The starting design was an antibody Fv set against a largely helical surface of a Streptomyces protein containing a TetR/AcrR family transcriptional regulator C-terminal domain. Every structure and binding effect described here was predicted, and none was measured.

Target: MRYCGRLLQLLLWSSSLRTLRMGIAEAERVPEIASGYHEAVFEAPTARISAYVSQTWGMTPEEARDTAQAIVGRTVHPELVQALLGTRKPIAEHPDKTALATDVDLNRIAASVRQLLPGKPTHS

Starting design: VH: EVKLEESGGGLVQPGGSMKLSCVASGFAFLFFPTNWVRQSPEKGLDWVAEINGELADGVTHYAESVKGRFTISRDDSKNSVYLQMNNLRPEDTGIYYCTPEINYLAYWGQGTLVTVSA VL: DVVMTQTPLSLPVSLGDQASISCRSSQSLLDDDGNNYLHWFLQKPGQSPKLLIYKASNRLSGVPERFSGSGSGTDFTLKISRVEAEDLGVYFCSQSLYKPLTFGGGTKLEIK

The two are predicted to dock like this:
Amino acid sequence: MRYCGRLLQLLLWSSSLRTLRMGIAEAERVPEIASGYHEAVFEAPTARISAYVSQTWGMTPEEARDTAQAIVGRTVHPELVQALLGTRKPIAEHPDKTALATDVDLNRIAASVRQLLPGKPTHS
Amino acid sequence: EVKLEESGGGLVQPGGSMKLSCVASGFAFLFFPTNWVRQSPEKGLDWVAEINGELADGVTHYAESVKGRFTISRDDSKNSVYLQMNNLRPEDTGIYYCTPEINYLAYWGQGTLVTVSA
Amino acid sequence: DVVMTQTPLSLPVSLGDQASISCRSSQSLLDDDGNNYLHWFLQKPGQSPKLLIYKASNRLSGVPERFSGSGSGTDFTLKISRVEAEDLGVYFCSQSLYKPLTFGGGTKLEIK
Repeated sequence: MRYCGRLLQLLLWSSSLRTLRMGIAEAERVPEIASGYHEAVFEAPTARISAYVSQTWGMTPEEARDTAQAIVGRTVHPELVQALLGTRKPIAEHPDKTALATDVDLNRIAASVRQLLPGKPTHS
Repeated sequence: EVKLEESGGGLVQPGGSMKLSCVASGFAFLFFPTNWVRQSPEKGLDWVAEINGELADGVTHYAESVKGRFTISRDDSKNSVYLQMNNLRPEDTGIYYCTPEINYLAYWGQGTLVTVSA
Repeated sequence: DVVMTQTPLSLPVSLGDQASISCRSSQSLLDDDGNNYLHWFLQKPGQSPKLLIYKASNRLSGVPERFSGSGSGTDFTLKISRVEAEDLGVYFCSQSLYKPLTFGGGTKLEIK
């Protein structure tokens, strides 16, 4: 859960948002930046979460990947879209881990993640 | 637009130390592995070091020729990557490039020249 | 380490000529995903290397169609169909399948 919160916190940083907006705007002209950003920001965290949930709850690789995708989606929505469209104020300076609970709603993220995961590790 | 600027190079005596910097704009180092690659007439292009992004725990890797002498680091608040070079040798002479791993090193800065000479 | 061997070391041409540059690797660069992790760069005088072709045959956005890459496994070729003055410089191949990343020794494309 702290990993998911850190992901959102970093995405809400003004520099991250500017870079992502540039990638979206230039996707047809310079698709290599957009695809590189998508891999680093979304696919890599999904893969890391997928490996963790597979090991912790004994999910099949397919179940773990689907669960990880859902976790990432619920982590970033709606805050990322709001920030990209300018209806949410970005974090102005590089976010410190000690400000995590101030910068993001960890309770919302935790609640969303709990809905997607079984109760105890290694139970059916 | 992505911009990368290396700095900190110069002339140094063997055994000396030097710190290189790489600053980016229009791009956040935070999420990407970043490399230092050097170029010399004798060895051509030669990979030096890598630092991974923060979501990959900032893991570092080094070429065998520089292990124990060089340290790669970063300061995400300044959107910067650094290379601390100690106990420099003449064979470390070259142009040092900062290359984030976006689509197979698609972006290279202008480079900074390091000359190690008595 | 994977050794990358480029030929020729120097390639003199007239403007408008076709140019062909070879790169050979000491190990296959073809991965299980069906991609060859071989890339081509151009370094113009006084400039840093710039990517032209990635994964053997894919042109980076903005690279002219006169550049084409081909090959698989250990043998790769970069072709320039009609050399222009802006194409002059040193061409490098590189591989990214194995660590450490390694580079070819370069091929200088020059007039004469």

Binder residues carry H: for the heavy chain or L: for the light, and target residues have no prefix. Numbering is sequential along each chain.

H:Leu30, H:Phe31 and H:Phe32 of CDR-H1, together with H:Leu55 of CDR-H2, covered a hydrophobic patch that included Leu7, Leu10, Tyr37 and Val41. Beside it, H:Glu54 and H:Asp57 formed salt bridges with Arg6 and Arg48, while CDR-H3 and CDR-L2 met the target around Glu32. Each round mutated the best design so far, called the parent sequence.

Round 1 tried H:Phe31→Val/H:Leu55→Ile. The phenylalanine had rested against Leu10, Leu11, Ser16 and Val41, and the leucine against Tyr3, Leu7 and Leu10. The variant ranked far lower, and its placement was too uncertain to read contacts from. Both replacements are hydrophobic but branch close to the backbone, so shape and reach may matter as much as oiliness.

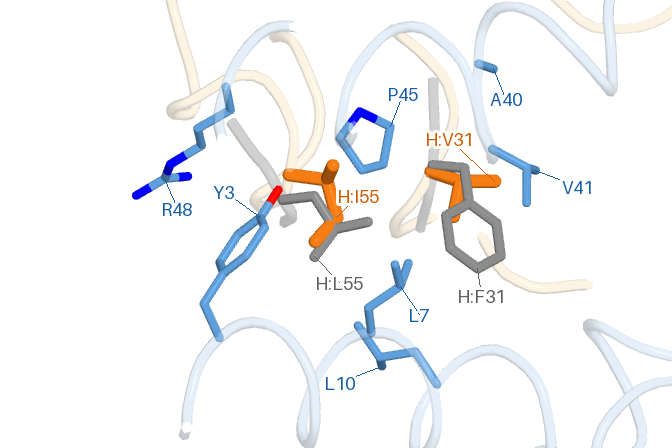
H:Phe31→Val/H:Leu55→Ile near Tyr3, Leu7, Leu10 and Val41, with old side chains gray, new ones orange and target residues blue. Throughout, dashed lines are the polar contacts of just the one model drawn; a bond that most other predictions lack is treated as absent in the text.

In round 2, H:Ala28→Leu/H:Phe31→Leu changed the same phenylalanine and an alanine that only grazed Ser15 and Thr19. Predicted binding was worse, and no reliable pose emerged. Losing the aromatic ring could have loosened the packing, though the two mutations could not be judged separately.

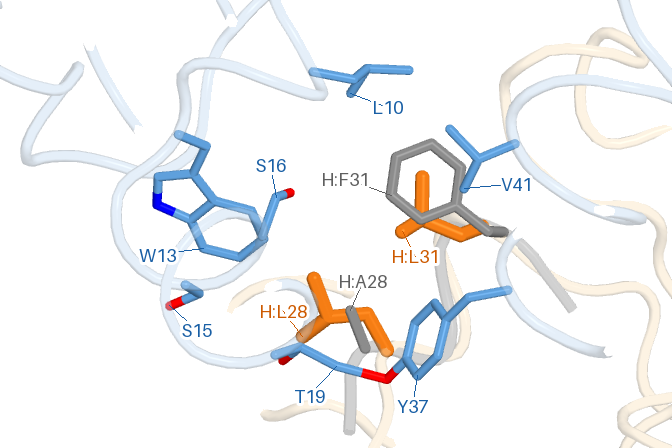
H:Ala28→Leu/H:Phe31→Leu with Leu10, Ser16, Thr19 and Val41.

Round 3 made H:Leu55→Phe/H:Asp57→Gln, replacing the leucine beside Tyr3 and the aspartate paired with Arg48. This design was predicted to bind far worse. Its contacts were uncertain, but neutral glutamine cannot form a salt bridge, and a rigid ring may have fitted the leucine's site poorly.

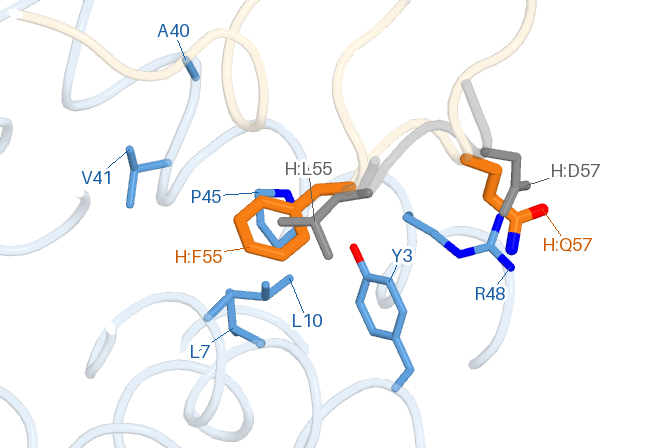
H:Leu55→Phe/H:Asp57→Gln beside Tyr3, Leu7, Leu10 and Arg48.

H:Ala56→Pro/L:Ser61→His followed in round 4. The alanine had brushed Arg48, while the serine hydrogen-bonded to Glu32 through both backbone and side chain. The pair ranked lower and gave no dependable structure. Proline may have strained the loop, or histidine may have been a poor substitute for the small hydroxyl.

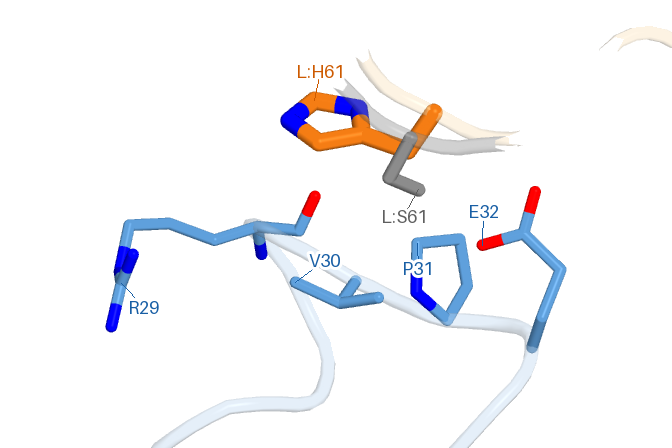
L:Ser61→His next to Arg29, Val30, Pro31 and Glu32.

Round 5 combined H:Phe32→Tyr/H:Ala56→Val, altering the ring that lay on Gly36, Tyr37 and Ala40 and the alanine near Arg48. It ranked far below the parent sequence, with its position unresolved. Glycine lets a ring lie close against a helix, which perhaps left little room for an added hydroxyl, although the valine could also have contributed.

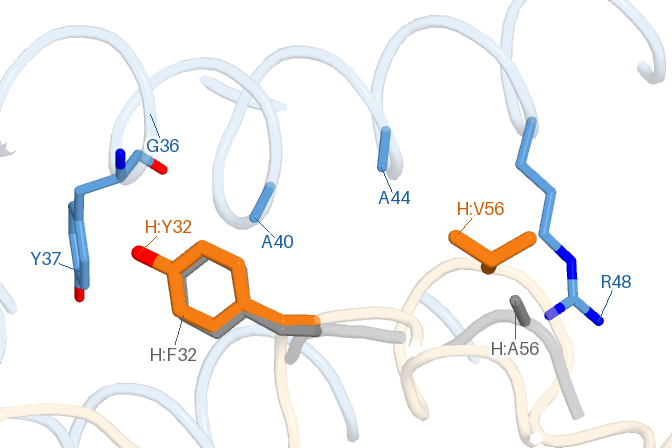
H:Phe32→Tyr/H:Ala56→Val with Gly36, Tyr37, Ala40 and Arg48.

Round 6 introduced L:Arg59→Leu/L:Leu60→Gln. The arginine had made only glancing contact with Glu32, whereas the leucine pressed against it. The variant was predicted to bind worse. No trustworthy pose showed why, but the loss of a nonpolar surface at L:60 is one possibility.

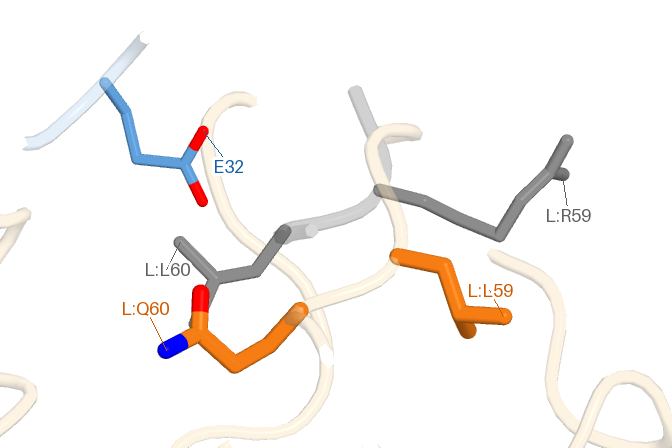
L:Arg59→Leu/L:Leu60→Gln beside Glu32.

In round 7 came H:Leu30→Ser/H:Phe32→Trp. The leucine had covered Leu10 and Trp13, and the phenylalanine the helix around Gly36. The result ranked far lower and could not be placed with confidence. Serine probably gave up hydrophobic contact, while tryptophan may have been too bulky. The starting design remained the parent sequence.

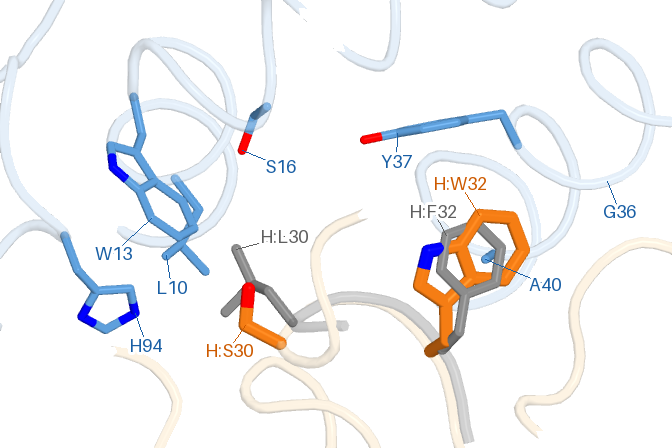
H:Leu30→Ser/H:Phe32→Trp near Leu10, Trp13, Gly36 and Tyr37.

Round 8 tested H:Gly53→Ser/L:Asp33→Lys, at two positions with no persistent target contact. The design was predicted to bind far better and became the parent sequence. Neither new residue settled against the target, but neighbouring H:Glu54 gained a salt bridge to Lys97, and H:Tyr107 lost its contact with Ile33. Serine may have steadied CDR-H2, or the charge reversal may have acted at a distance. The contacts alone did not explain so large a gain.

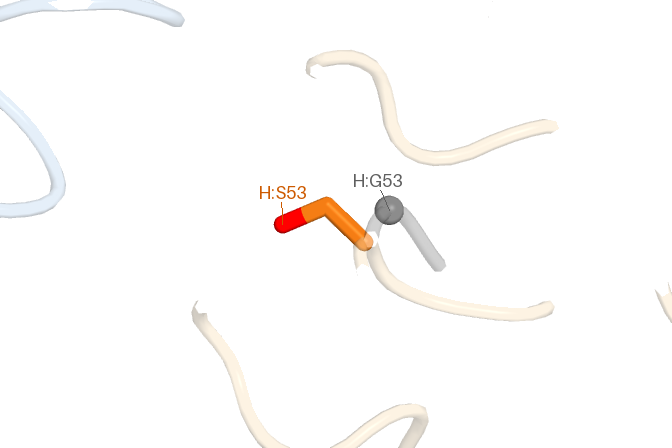
H:Gly53→Ser, with no target residue close enough to be drawn.

Round 9 made H:Ala28→Leu/L:Asp32→Ser. In the parent sequence, the alanine's backbone hydrogen-bonded to Thr19, and the aspartate had no lasting partner on the target. This variant ranked higher, and both mutations were carried forward. H:Leu28 reached Ser16, Thr19, Leu20 and Tyr37, while the serine made no regular contact. H:Phe27 also met Tyr37, and H:Phe31 traded Ser16 for Leu7. The leucine plausibly filled space that alanine left empty, which suggests that the H:31 mutation was the liability in round 2.

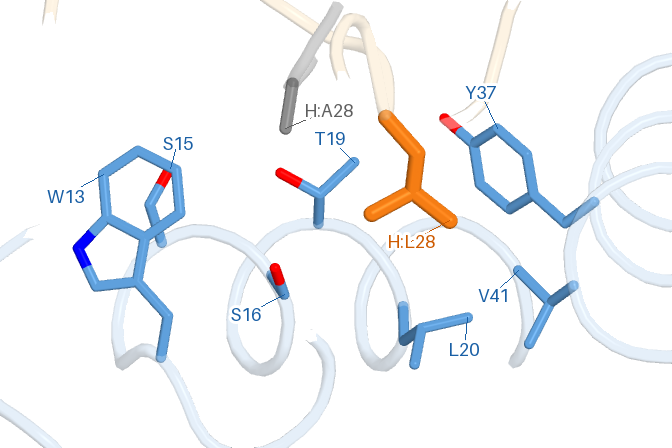
H:Ala28→Leu among Ser16, Thr19, Leu20 and Tyr37.

The mutations in round 10 were H:Leu55→Gly/H:Tyr107→Phe. The leucine had nestled among Tyr3, Arg6, Leu7 and Leu10, and the tyrosine was back against Ile33. Predicted binding became far worse. H:Phe107 still touched Ile33, but H:Gly55 kept only the backbone hydrogen bond to Arg48, and packing by H:Leu28 and H:Phe31 also shifted. Removing the leucine side chain was the likelier cause.

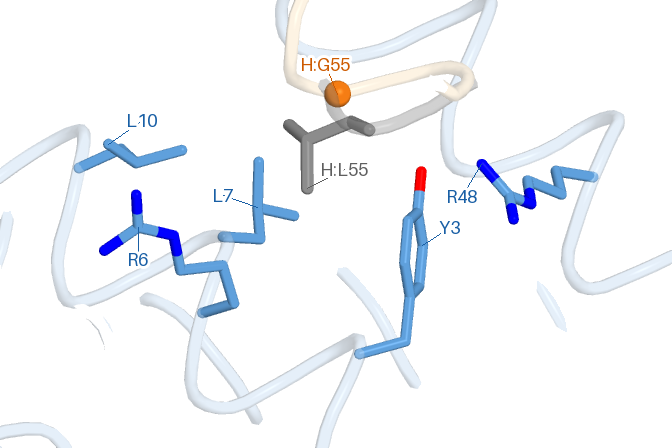
H:Leu55→Gly with Tyr3, Arg6, Leu7, Leu10 and Arg48.

Round 11 paired H:Phe32→Thr/H:Asn103→Trp. The phenylalanine still lay on Gly36, Tyr37 and Ala40, while the asparagine touched Glu32 and hydrogen-bonded to its backbone. The design ranked far lower. Tryptophan bonded to the backbone of Glu32 and Ile33 and spread over Ile33, Gly36 and Tyr37, but threonine scarcely reached Ala40. Apparently the new CDR-H3 contacts could not replace the ring at H:32.

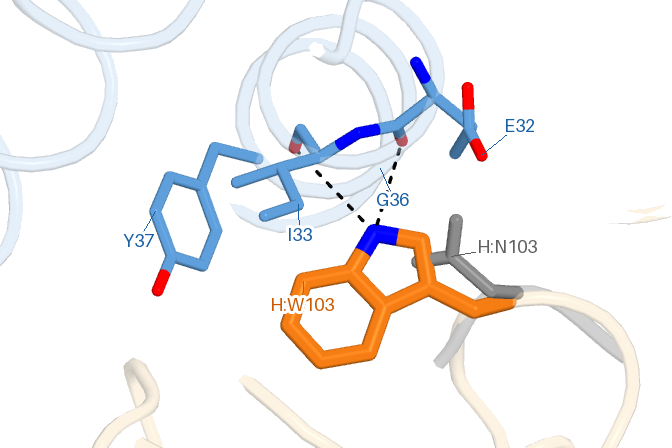
H:Asn103→Trp near Glu32, Ile33, Gly36 and Tyr37.

Round 12 brought H:Asn103→Ala/L:Leu60→Phe, changing two residues that both leaned on Glu32. Predicted to bind better, this design became the parent sequence. Both replacements stayed against Glu32, although the asparagine's hydrogen bond disappeared. L:Tyr54 gained a hydrogen bond to Glu32, L:Ser61 gained one to the backbone of Arg29, and H:Ile102 settled on Ile33. A smaller residue on one chain and a larger one on the other may together have seated this edge more snugly.

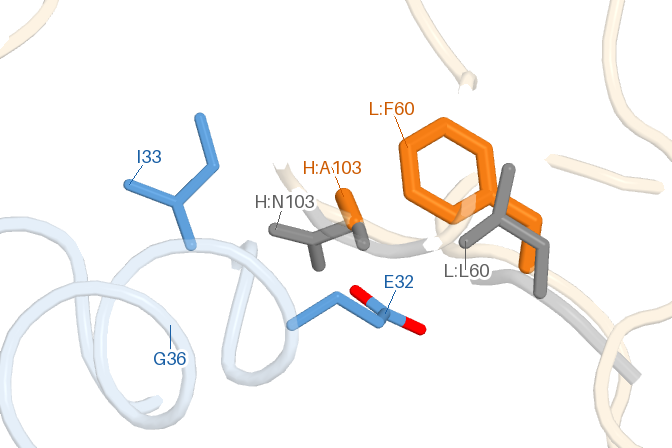
H:Asn103→Ala/L:Leu60→Phe around Glu32, Ile33 and Gly36.

In round 13, H:Phe31→Gln/H:Leu55→Phe replaced the ring on Leu7, Leu11 and Val41 and the leucine on Tyr3, Arg6, Leu7 and Leu10. The variant ranked far lower. Glutamine retained only Val41. H:Phe55 kept most of the leucine's partners and added Pro45 but lost Arg6, while H:Leu28 slid from Thr19, Leu20 and Tyr37 toward Trp13 and Ser15. A polar amide in the hydrophobic patch probably unsettled CDR-H1, though H:Phe55 may have shared the blame.

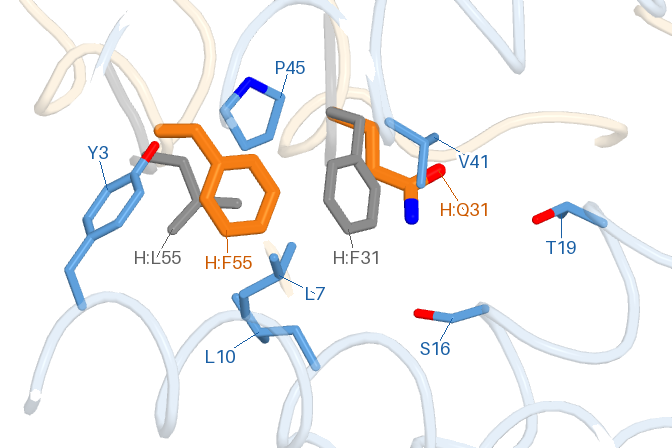
H:Phe31→Gln/H:Leu55→Phe with Tyr3, Leu7, Leu10, Val41 and Pro45.

Round 14 tried H:Leu30→Ala/H:Phe31→Leu, at the leucine covering Leu10 and Trp13 and the ring on Leu7, Leu11 and Val41. Binding was predicted to be far worse. Alanine merely skimmed Trp13, and H:Leu31 lay against Tyr37 instead of the ring's old partners. Both H:Phe27 and H:Leu28 lost Tyr37, suggesting that the smaller side chains let the whole loop shift.

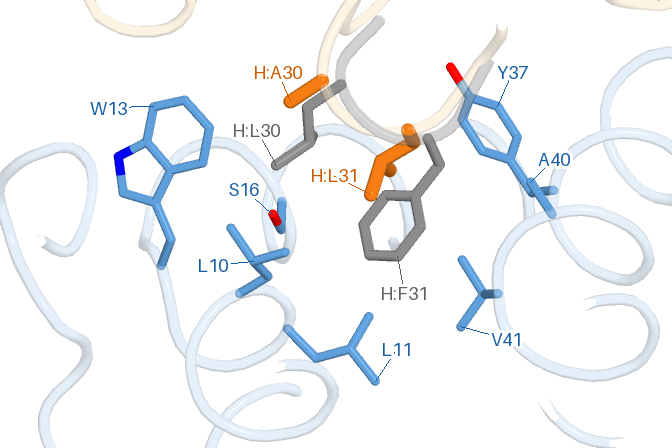
H:Leu30→Ala/H:Phe31→Leu beside Leu10, Leu11, Trp13, Tyr37 and Val41.

Round 15 introduced H:Leu55→Tyr/H:Ala56→Phe, where the leucine had lain along the helix from Tyr3 to Leu10 and the alanine just reached Arg48. It ranked lower than the parent sequence. Tyrosine hydrogen-bonded to the backbone of Tyr3 and touched Tyr3, Leu7, Leu10 and Pro45, though not Arg6, while phenylalanine met Ala44 and Arg48. These added contacts did not explain the decline, but adjacent rings may have crowded the loop.

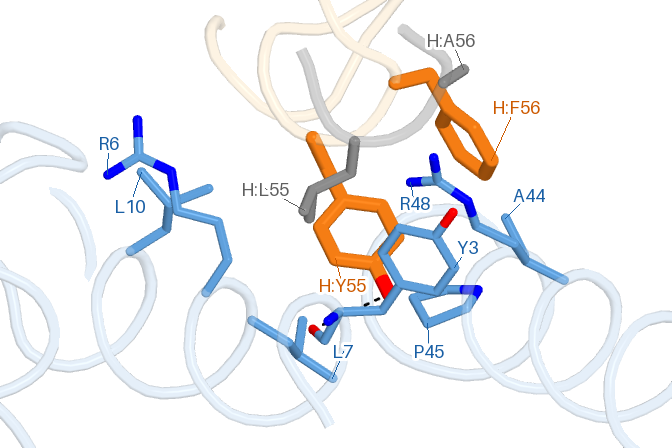
H:Leu55→Tyr/H:Ala56→Phe near Tyr3, Leu10, Ala44, Pro45 and Arg48.

The best design overall came from round 12 and carried H:Ala28→Leu/H:Gly53→Ser/H:Asn103→Ala/L:Asp32→Ser/L:Asp33→Lys/L:Leu60→Phe. It was predicted to bind far better than the start, with a confidently modelled interface.

Final design: VH: EVKLEESGGGLVQPGGSMKLSCVASGFLFLFFPTNWVRQSPEKGLDWVAEINSELADGVTHYAESVKGRFTISRDDSKNSVYLQMNNLRPEDTGIYYCTPEIAYLAYWGQGTLVTVSA VL: DVVMTQTPLSLPVSLGDQASISCRSSQSLLDSKGNNYLHWFLQKPGQSPKLLIYKASNRFSGVPERFSGSGSGTDFTLKISRVEAEDLGVYFCSQSLYKPLTFGGGTKLEIK

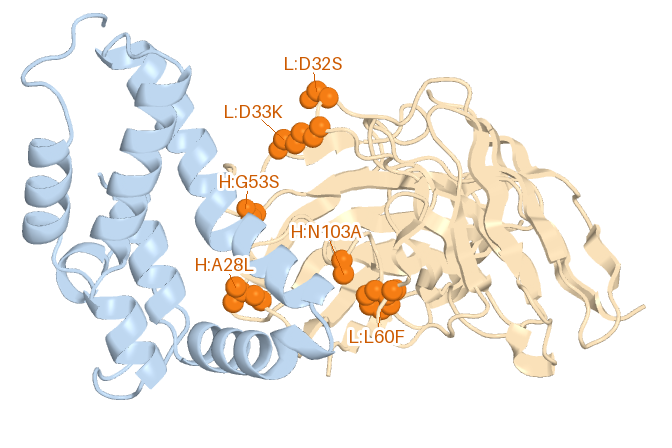
The whole final complex, with the target pale blue, the binder pale orange and side chains that differ from the start as orange spheres.

Against this target, the predictions favored a closely fitted hydrophobic core: phenylalanine at H:31 for Leu7, Leu11 and Val41, phenylalanine at H:32 over Gly36, and leucines at H:28, H:30 and H:55. Around it, the best design kept acidic residues at H:54 and H:57 for Arg6, Lys97 and Arg48. Near Glu32, the predictions preferred a small H:103 together with an aromatic L:60, supported by hydrogen bonds from L:Tyr54 and L:Ser61. They also favored H:Ser53 with L:Lys33, although neither held the target directly.

The changes to avoid were those that shrank, enlarged or added polarity to the original core. Every variant that altered H:30, H:31, H:32 or H:55 ranked lower, even when the replacement was conservative or made new contacts. Because mutations always came in pairs, each single-position preference remains an inference.